User: How can a small protein grip a site where greasy helical surfaces lie among lysines, arginines and acidic side chains? The target is a tRNA(Ile)-lysidine/2-thiocytidine synthase N-terminal domain-containing protein, and the binder has 66 residues.

Target: MQLQRLLSITRKAVDEYTMIQEGDHIAVGISGGKDSLTLLYALHGLKRFYPKHFELSAVTVNLGFPDFDLEPVRKLCGSMQVPYRVVDSDIYHILFDVRRESNPCSLCAKMRKGALNQAVKEMGCNKVAYGHHMDDIIETMLLSLIFEGRFHSFSPRTYLDRMDLTVIRPLMFLNEADVIGFQHKYELPVLKKNCPVDGYTKRQYAKELVRQLNQEHPGAKERMFHAILNGNIQGWPERISHIR

Starting binder: QYNWSIEQAERALKGFESQLDYYEDLHAKGEKFDPEQPDFDLTNAETIEAAKIYVKILREYLRENQ

Folding the sequences together gives this model.
Amino acid sequence: MQLQRLLSITRKAVDEYTMIQEGDHIAVGISGGKDSLTLLYALHGLKRFYPKHFELSAVTVNLGFPDFDLEPVRKLCGSMQVPYRVVDSDIYHILFDVRRESNPCSLCAKMRKGALNQAVKEMGCNKVAYGHHMDDIIETMLLSLIFEGRFHSFSPRTYLDRMDLTVIRPLMFLNEADVIGFQHKYELPVLKKNCPVDGYTKRQYAKELVRQLNQEHPGAKERMFHAILNGNIQGWPERISHIR
Amino acid sequence: QYNWSIEQAERALKGFESQLDYYEDLHAKGEKFDPEQPDFDLTNAETIEAAKIYVKILREYLRENQ
């Protein structure tokens, strides 16, 4: 995927759900994965021509994993002139020393997001961007239906009352394949994930299910996403209609 | 026993405490706090319960080692 196409698709989501306003200071959470690095490129590139002015910062929560090398991310942020902060956390060591969890990677990852949001507020940002894409949204809807009996997925834009912080998901109109293609074309410095107890997960199950359904019924994935966007999901912001 | 420094344990405790009220608010709203990776294996309620256990452990450790 070309950068120009990434920016076009990202802008469409940002415009549709009013994700960026004049004077915003937006933080990007950098986990070192392909999604967060793609998000950094998308927002950095968008900043150059988007009609509303915003500032951009990057943040990594260092969970204390062994051999977690952030130097490639520091160099990337430096080359983009994006302020970059690393927030150290002892969560990994505490979880793995205590060993009470059957799935410590899930808890560790959830605590990373919480620590990320706290650091974002301390930096004076009013918004935080997450790298969730179309596949994440579809998979989460399926998991919510199957395991919780709820019509729910990641909102495009959510105001967090206690934090006074708005979450946005600018990559929501991208396929995971688009993100992978961008990662390889632009040689993104994707960091190795070092959680020692990785295993098969419900999201991996949902991902395989979506792939199977779309292979058997071409266009099914796009139709599922269309249904989600038009489903009037509670808590979702209204779309700025592009039909007008 | 654990070999955490006092500073390490205090920093971890503050981290768990500061996020706990936040996760409880998300749970009450029905909003998912789903990490980029790994996956969708813990509910918000299960995450809150687990965090409370770690807060209890860290508070006890600090009480015994200060």
């Amino acid at each position: 995927m070309q950068l120009q196409r990434l920016l076009s698709i990202t802008r469409k989501a940002v415009d549709e759900y009013t994700m960026i306003q004049e004077g915003d200071h937006i933080a990007v959470g950098i986990s070192g994965g392909k999604d967060s690095l793609t998000l950094l490129y998308a927002l950095h590139g968008l900043k150059r021509f988007y009609p509303k002015h915003f500032e951009l910062s990057a943040v990594t929560v260092n969970l204390g994993f062994p051999d977690f090398d952030l130097e490639p991310v520091r160099k990337l942020c430096g080359s983009m002139q994006v302020p970059y902060r690393v927030v150290d956390s002892d969560i990994y060591h505490i979880l793995f020393d205590v060993r009470r969890e059957s799935n410590p990677c899930s808890l560790c990852a959830k605590m990373r997001k919480g620590a990320l949001n706290q650091a974002v507020k301390e930096m004076g940002c009013n918004k935080v961007a997450y790298g969730h894409h179309m596949d994440d949204i579809i998979e989460t809807m399926l998991l919510s239906l199957i395991f919780e009996g709820r019509f729910h997925s990641f909102s495009p834009r959510t105001y967090l009352d206690r934090m006074d912080l708005t979450v946005i998901r600018p990559l929501m109109f991208l396929n995971e394949a688009d993100v992978i293609g961008f990662q390889h074309k632009y040689e993104l410095p994707v960091l190795k994930k070092n959680c020692p107890v990785d295993g098969y997960t419900k999201r991996q199950y949902a991902k395989e299910l979506v792939r199977q359904l779309n292979q058997e019924h071409p266009g099914a994935k796009e139709r599922m996403f269309h249904a989600i966007l038009n489903g009037n999901i509670q808590g979702w912001p209204e779309r700025i209609s592009h039909i007008r | 026993q654990y070999n955490w420094s006092i500073e390490q344990a205090e920093r971890a405790l503050k981290g768990f405490e500061s996020q706990l009220d936040y996760y409880e608010d998300l749970h009450a709203k029905g909003e998912k706090f789903d990490p980029e990776q790994p996956d969708f294996d813990l509910t918000n309620a299960e995450t809150i319960e687990a965090a409370k256990i770690y807060v209890k452990i860290l508070r006890e450790y600090l009480r015994e080692n200060q």

Model: It has to cover nonpolar surface while leaving charged groups a partner or access to water. Every structure here, and every gain, loss or tie, is computed rather than measured.

User: In the binder's first helix, F16 rests on target I91, I94, L95 and M111, while Y23 touches M111 and hydrogen-bonds to the K110 backbone. Would F16->R + Y23->Q be a step backward?

Model: Yes, predicted binding worsens sharply. No reliable pose emerges. Putting a charge in a greasy patch is a plausible cause, though either substitution could be responsible.

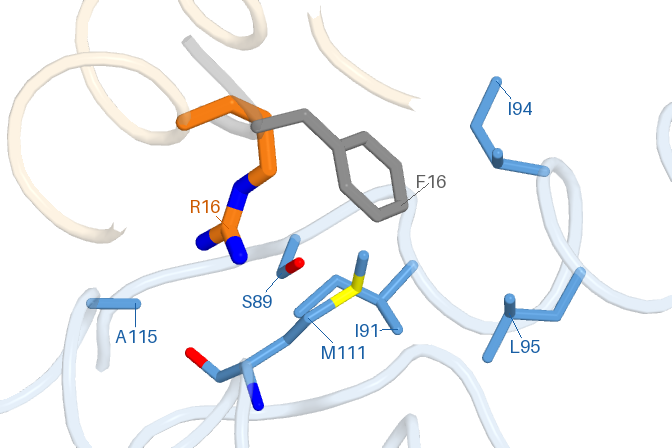
F16->R near target I91, I94, L95 and M111, with the old side chain gray, the new one orange and target residues blue. The close-ups each come from a single predicted structure, whose polar contacts are dashed; the text follows the consensus of the predictions, so the two can differ.

User: I53, in the binder's second helix, leans on target R100. How would you describe the impact of I53->Q?

Model: Negative, the prediction suggests, and the mutant's placement is uncertain. Arginine's hydrocarbon stem may prefer a nonpolar neighbor to an amide.

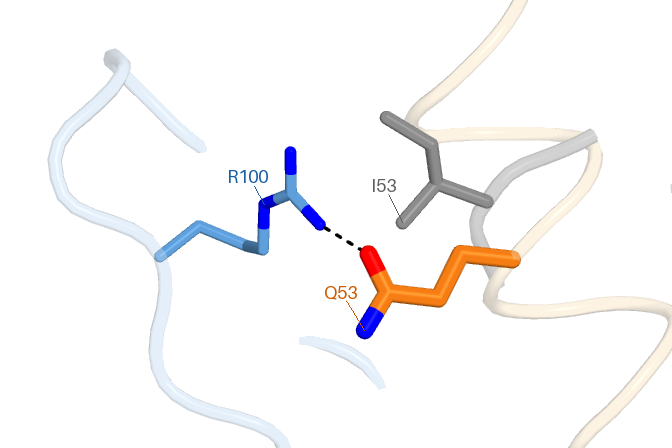
I53->Q beside target R100.

User: First-helix Y22 lies against target L160 and M163. Does Y22->Q make this a weaker binder?

Model: Yes, it is predicted to be weaker, with no dependable pose. Glutamine probably covers those nonpolar side chains less well than a ring.

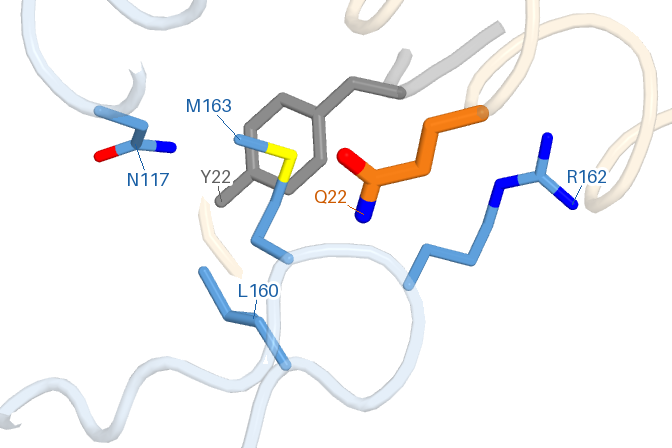
Y22->Q near target L160, R162 and M163.

User: Second-helix A50 touches target L107. Predict the outcome of A50->L on complex formation.

Model: It is predicted to be strongly favored, and this mutant becomes the running best. Leucine reaches target R99 as well as L107. Added nonpolar bulk near L107 may help, but the binder also repositions, pairing its D21 with target R162, so the benefit need not be local.

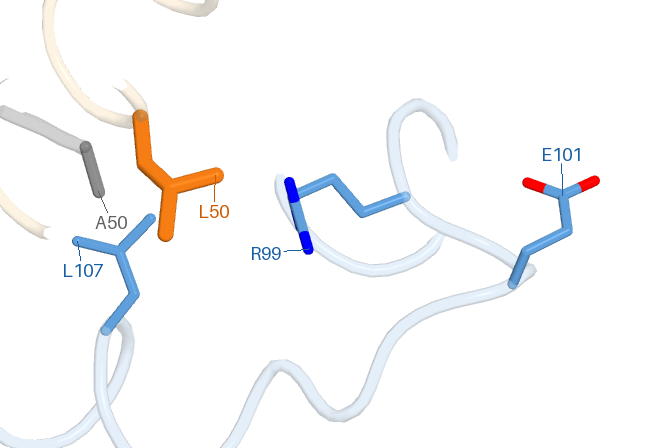
A50->L among target R99, E101 and L107.

User: F40, in the loop between the binder's helices, now nestles against target L143, S144, F147 and K202. Is the F40->N mutant going to bind worse?

Model: Yes, far worse by prediction. The pose moves, and asparagine instead hydrogen-bonds to the target's S106 backbone. A small amide presumably cannot replace a ring on that largely nonpolar surface.

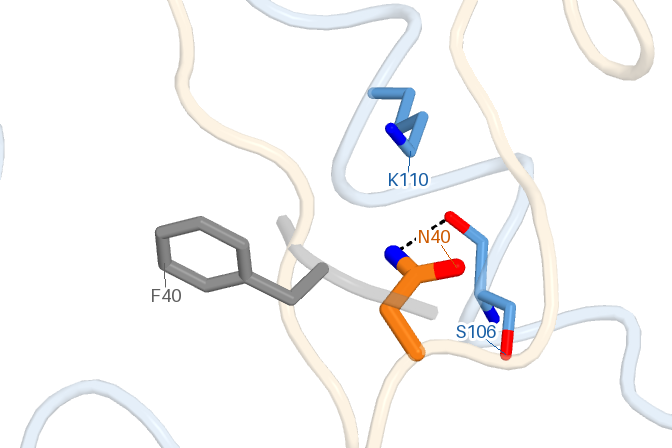
F40->N near target S106 and K110, with the old binder overlaid on the new pose.

User: Loop residue L42 touches target S106 and K110, and second-helix I57 touches target V98. Would L42->M + I57->V be a step backward?

Model: No, a predicted step forward, and both join the running best. Each keeps its partners, while binder D39 gains a salt bridge to target K110. Flexible methionine may let the loop settle, but neither substitution is tested alone.

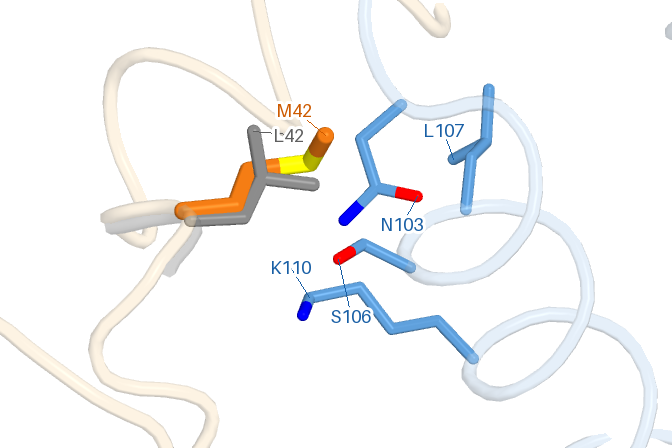
L42->M beside target S106, L107 and K110.

User: Binder F16 covers target I91, L95, L107 and M111, F40 fills the target's L143 and F147 patch, and second-helix T47 meets target K110. How would you describe the impact of F16->I + F40->Y + T47->Q?

Model: Strongly negative, as modelled. The binder shifts, I16 has no lasting contact, Y40 keeps only target L143 and K202, and Q47 grazes K110. Loosening two aromatic anchors together probably contributes.

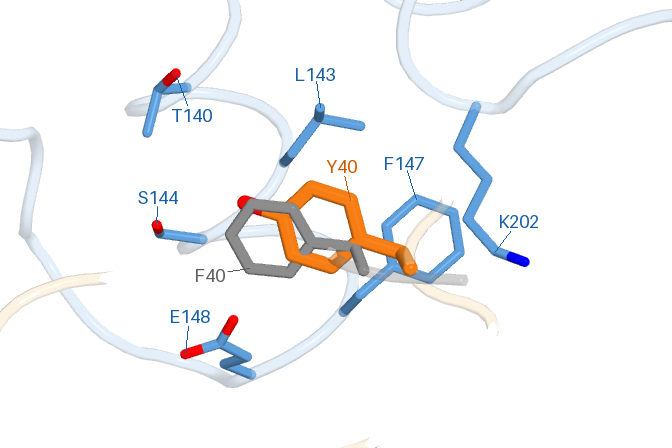
F40->Y near target L143, F147 and K202.

User: First-helix Q8 hydrogen-bonds to target D90, F16 occupies its greasy patch, and loop residue F33 rests on target E148. Does Q8->H + F16->Y + F33->Y make this a weaker binder?

Model: Yes, much weaker in the prediction. H8 moves to target D88, and Y33 stays on E148. Y16 hydrogen-bonds to target S89 and the I91 backbone but leaves L95 and L107, so satisfying its hydroxyl may cost nonpolar packing.

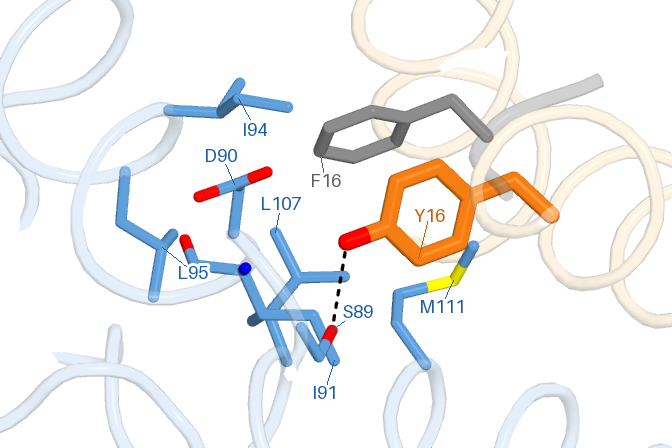
F16->Y among target S89, I91, L95 and M111.

User: In the binder's loop, F33 touches target E148, Q37 touches K113, and D41 holds K202 by a salt bridge and a bond to its backbone. Predict the outcome of F33->V + Q37->W + D41->N.

Model: Complex formation is predicted to be heavily disfavored. In an altered pose, V33 loses contact, W37 lies on target S106 and A109, and N41 only hydrogen-bonds to K202. The lost charge pair and the indole's bulk are both suspects.

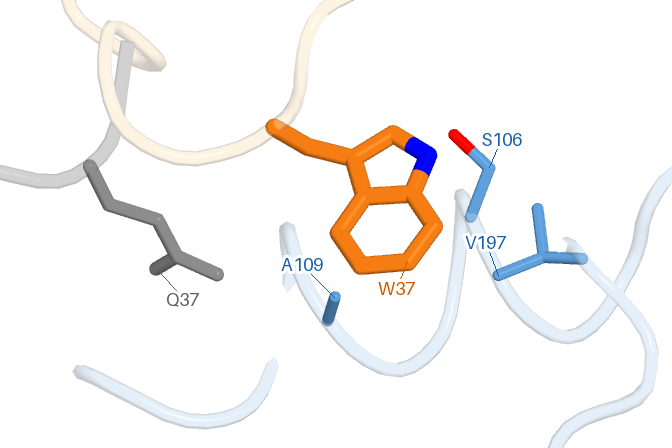
Q37->W near target S106 and A109, with the old binder overlaid on the new pose.

User: Loop residue E36 pairs with target R169 and touches T158 and L160, while binder F33 meets E148 and M42 meets S106 and K110. Is F33->L + E36->D + M42->Q going to bind worse?

Model: Yes, it is expected to be far worse. D36 turns to target K113 and H132, while L33 and Q42 merely brush K110. Thinner packing along the loop may outweigh the new polar contacts.

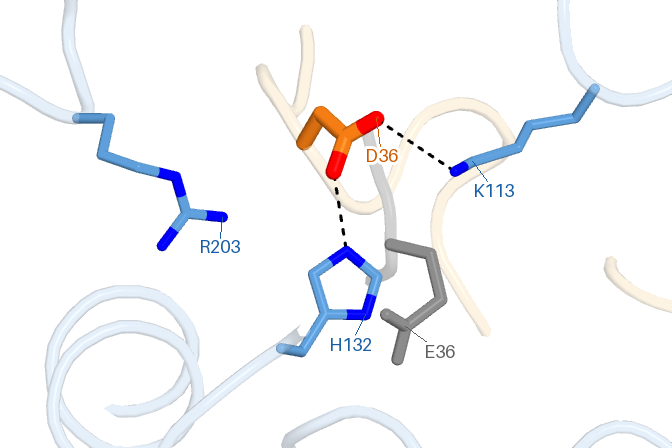
E36->D near target K113 and H132, with the old binder overlaid on the new pose.

User: Binder Q8 bonds to target D90, F16 covers the patch around I91, and D41 grips K202. Would Q8->V + F16->P + D41->A be a step backward?

Model: Yes, a large one in predicted binding. The pose changes, V8 touches target D90 without a hydrogen bond, P16 reaches only I91, and A41 scarcely meets K202. Proline may also distort the first helix.

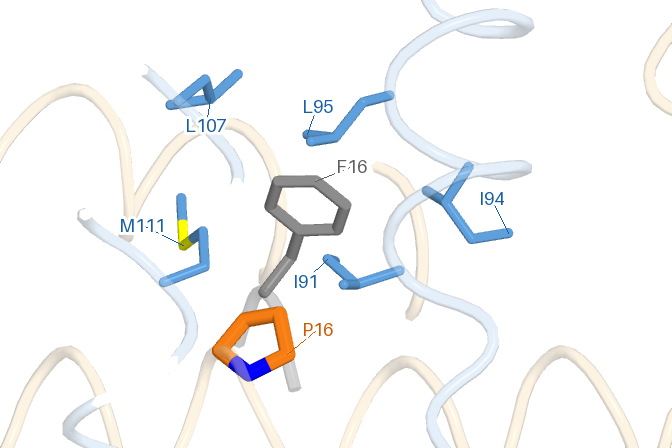
F16->P near target I91, L95 and M111.

User: Binder Q37 touches target K113, L50 now only skims L107, and its helical neighbor A51 has no steady partner. How would you describe the impact of Q37->D + L50->A + A51->L?

Model: Positive, by prediction, making this the running best, with alanine restored at 50. D37 forms a salt bridge with target K113, A50 grazes E101 and L107, and L51 sits against L107. Leucine may be better aimed from 51, though the three share any credit.

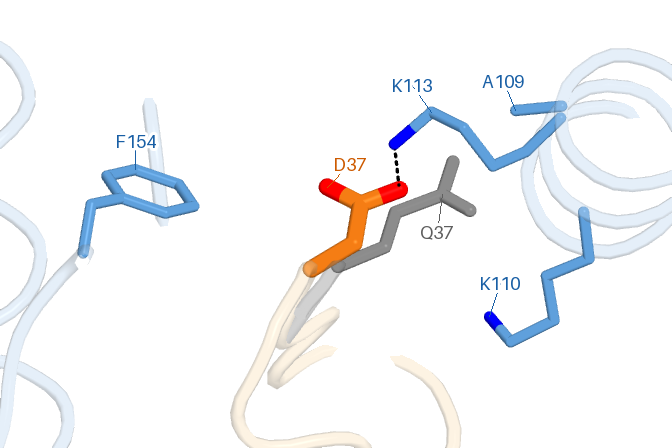
Q37->D beside target K110, K113 and F154.

User: With binder D37 paired to target K113, does D37->Y make this a weaker binder?

Model: No, predicted binding is about unchanged, and D37 stays. Tyrosine lies along target K113, suggesting that packing can stand in for the salt bridge.

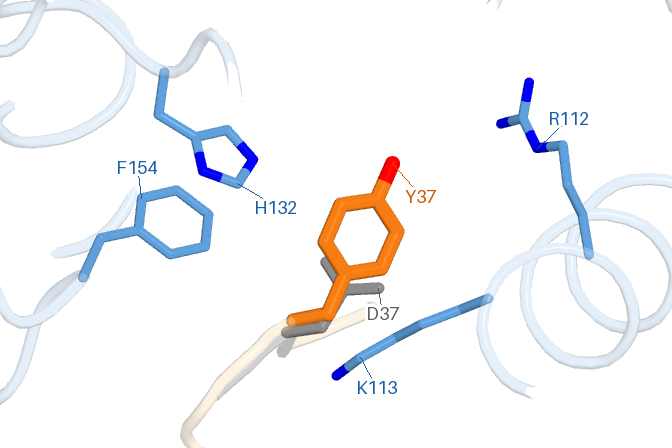
D37->Y near target K113, H132 and F154.

User: Binder F16 now contacts target I91, I94, L95 and M111. Predict the outcome of F16->G.

Model: Complex formation is predicted to be disfavored. Glycine hardly reaches even target M111. This lone substitution shows that F16 matters to the prediction, probably through buried surface, although glycine can also loosen a helix.

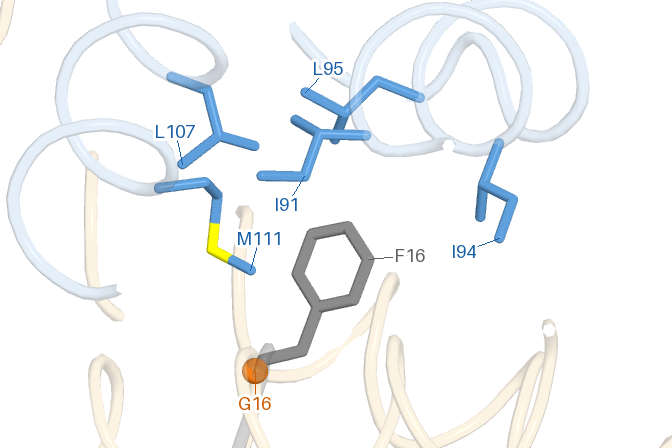
F16->G among target I91, I94, L95 and M111.

User: First-helix Q19 touches target M111 and bonds to the K110 backbone, while binder D41 engages N103, T201 and K202. Is Q19->Y + D41->W going to bind worse?

Model: Yes, far worse as computed. Y19 bonds to the target backbone at M111 and A115, while W41 lies on N103 and S106, abandoning K202. Binder F40 loses its packing there too, so the loop's weakened hold is a likely cause.

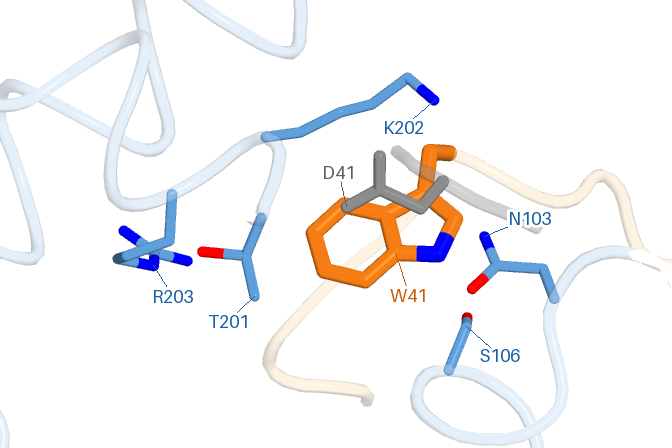
D41->W near target N103, S106 and K202.

User: Binder Y23 rests on target K110, E36 engages T158, L160 and R169, and A50 skims E101 and L107. Would Y23->E + E36->D + A50->M be a step backward?

Model: Yes, modelled binding falls steeply. D36 keeps the bridge to target R169 and M50 meets L107, but E23 barely reaches K110. Losing the ring may unsettle the first helix, where Q8 and Q19 also lose hydrogen bonds.

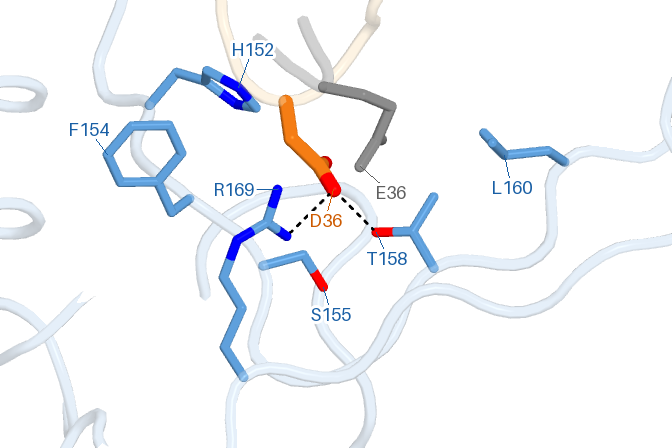
E36->D among target F154, T158 and R169.

User: Binder F33 meets target E148, A50 sits near E101 and L107, and I53 leans on R100. How would you describe the impact of F33->L + A50->S + I53->F?

Model: Negligible, the prediction suggests, so the running best stands. L33 retains target E148, S50 hydrogen-bonds to E101, and F53 spans V98 and R100. These positions seem tolerant, unless opposing effects cancel.

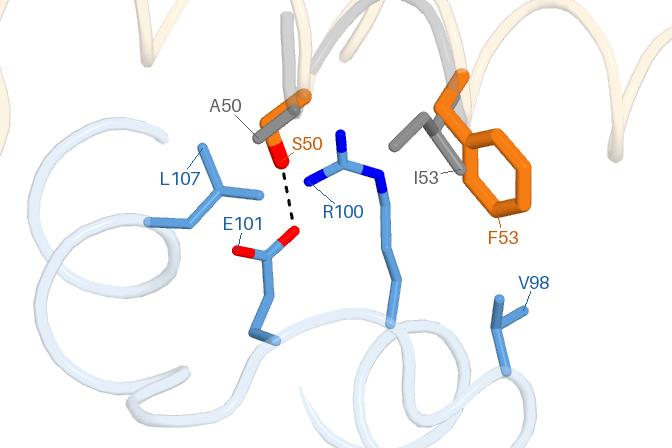
A50->S + I53->F near target V98, R100, E101 and L107.

User: Loop residue E31 pairs with target R150 but sits near acidic E148. Does E31->K make this a weaker binder?

Model: No, computed binding is about level, and E31 stays. Lysine lies near the like charge of target R150, apparently exchanging one repulsion for another.

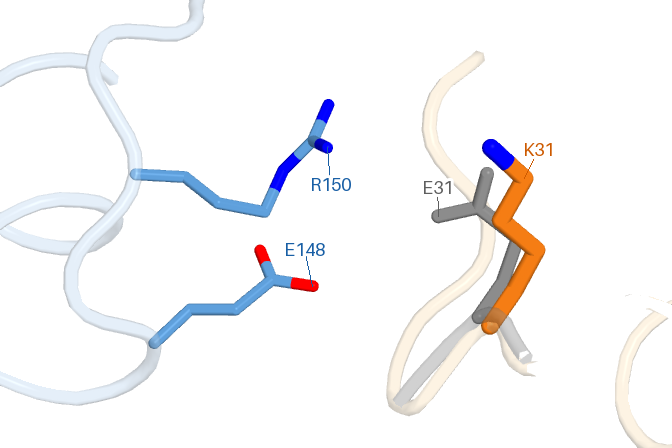
E31->K beside target E148 and R150.

User: Which design comes out best overall?

Model: The one carrying Q37->D + L42->M + A51->L + I57->V. It is predicted to bind far better than the start, with a confidently modelled interface.

Final binder: QYNWSIEQAERALKGFESQLDYYEDLHAKGEKFDPEDPDFDMTNAETIEALKIYVKVLREYLRENQ

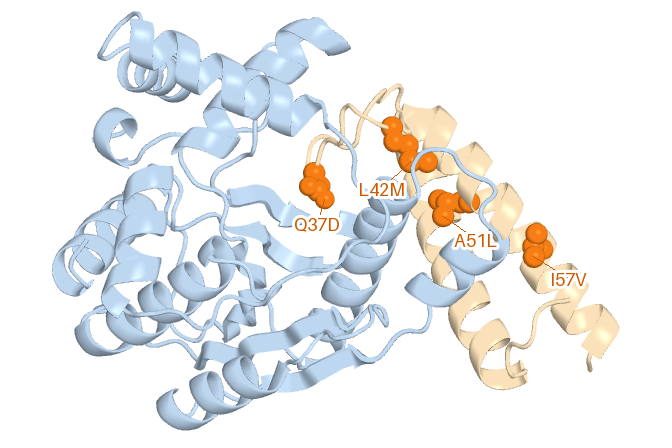
The final complex, with the target pale blue, the binder pale orange and side chains that differ from the start as orange spheres.

User: What does this target want from a binder?

Model: The predictions favor two phenylalanine anchors, each supported by a single substitution: F16 on target I91, I94, L95 and M111, and F40 on target L143 and F147. They also favor a second-helix leucine facing target L107, a nonpolar residue at 53 and, in the starting pose, tyrosine over glutamine at 22. Binder W4 and Y54 also cover target I94 and V98, but are untested.

In the loop, they favor D41 against target K202 and E36 against R169, though that evidence comes only from combined substitutions. Binder positions 31 and 37 look more forgiving. The changes to avoid are shrinking the anchors, making them polar and, probably, removing the acid at 41 or shortening the one at 36.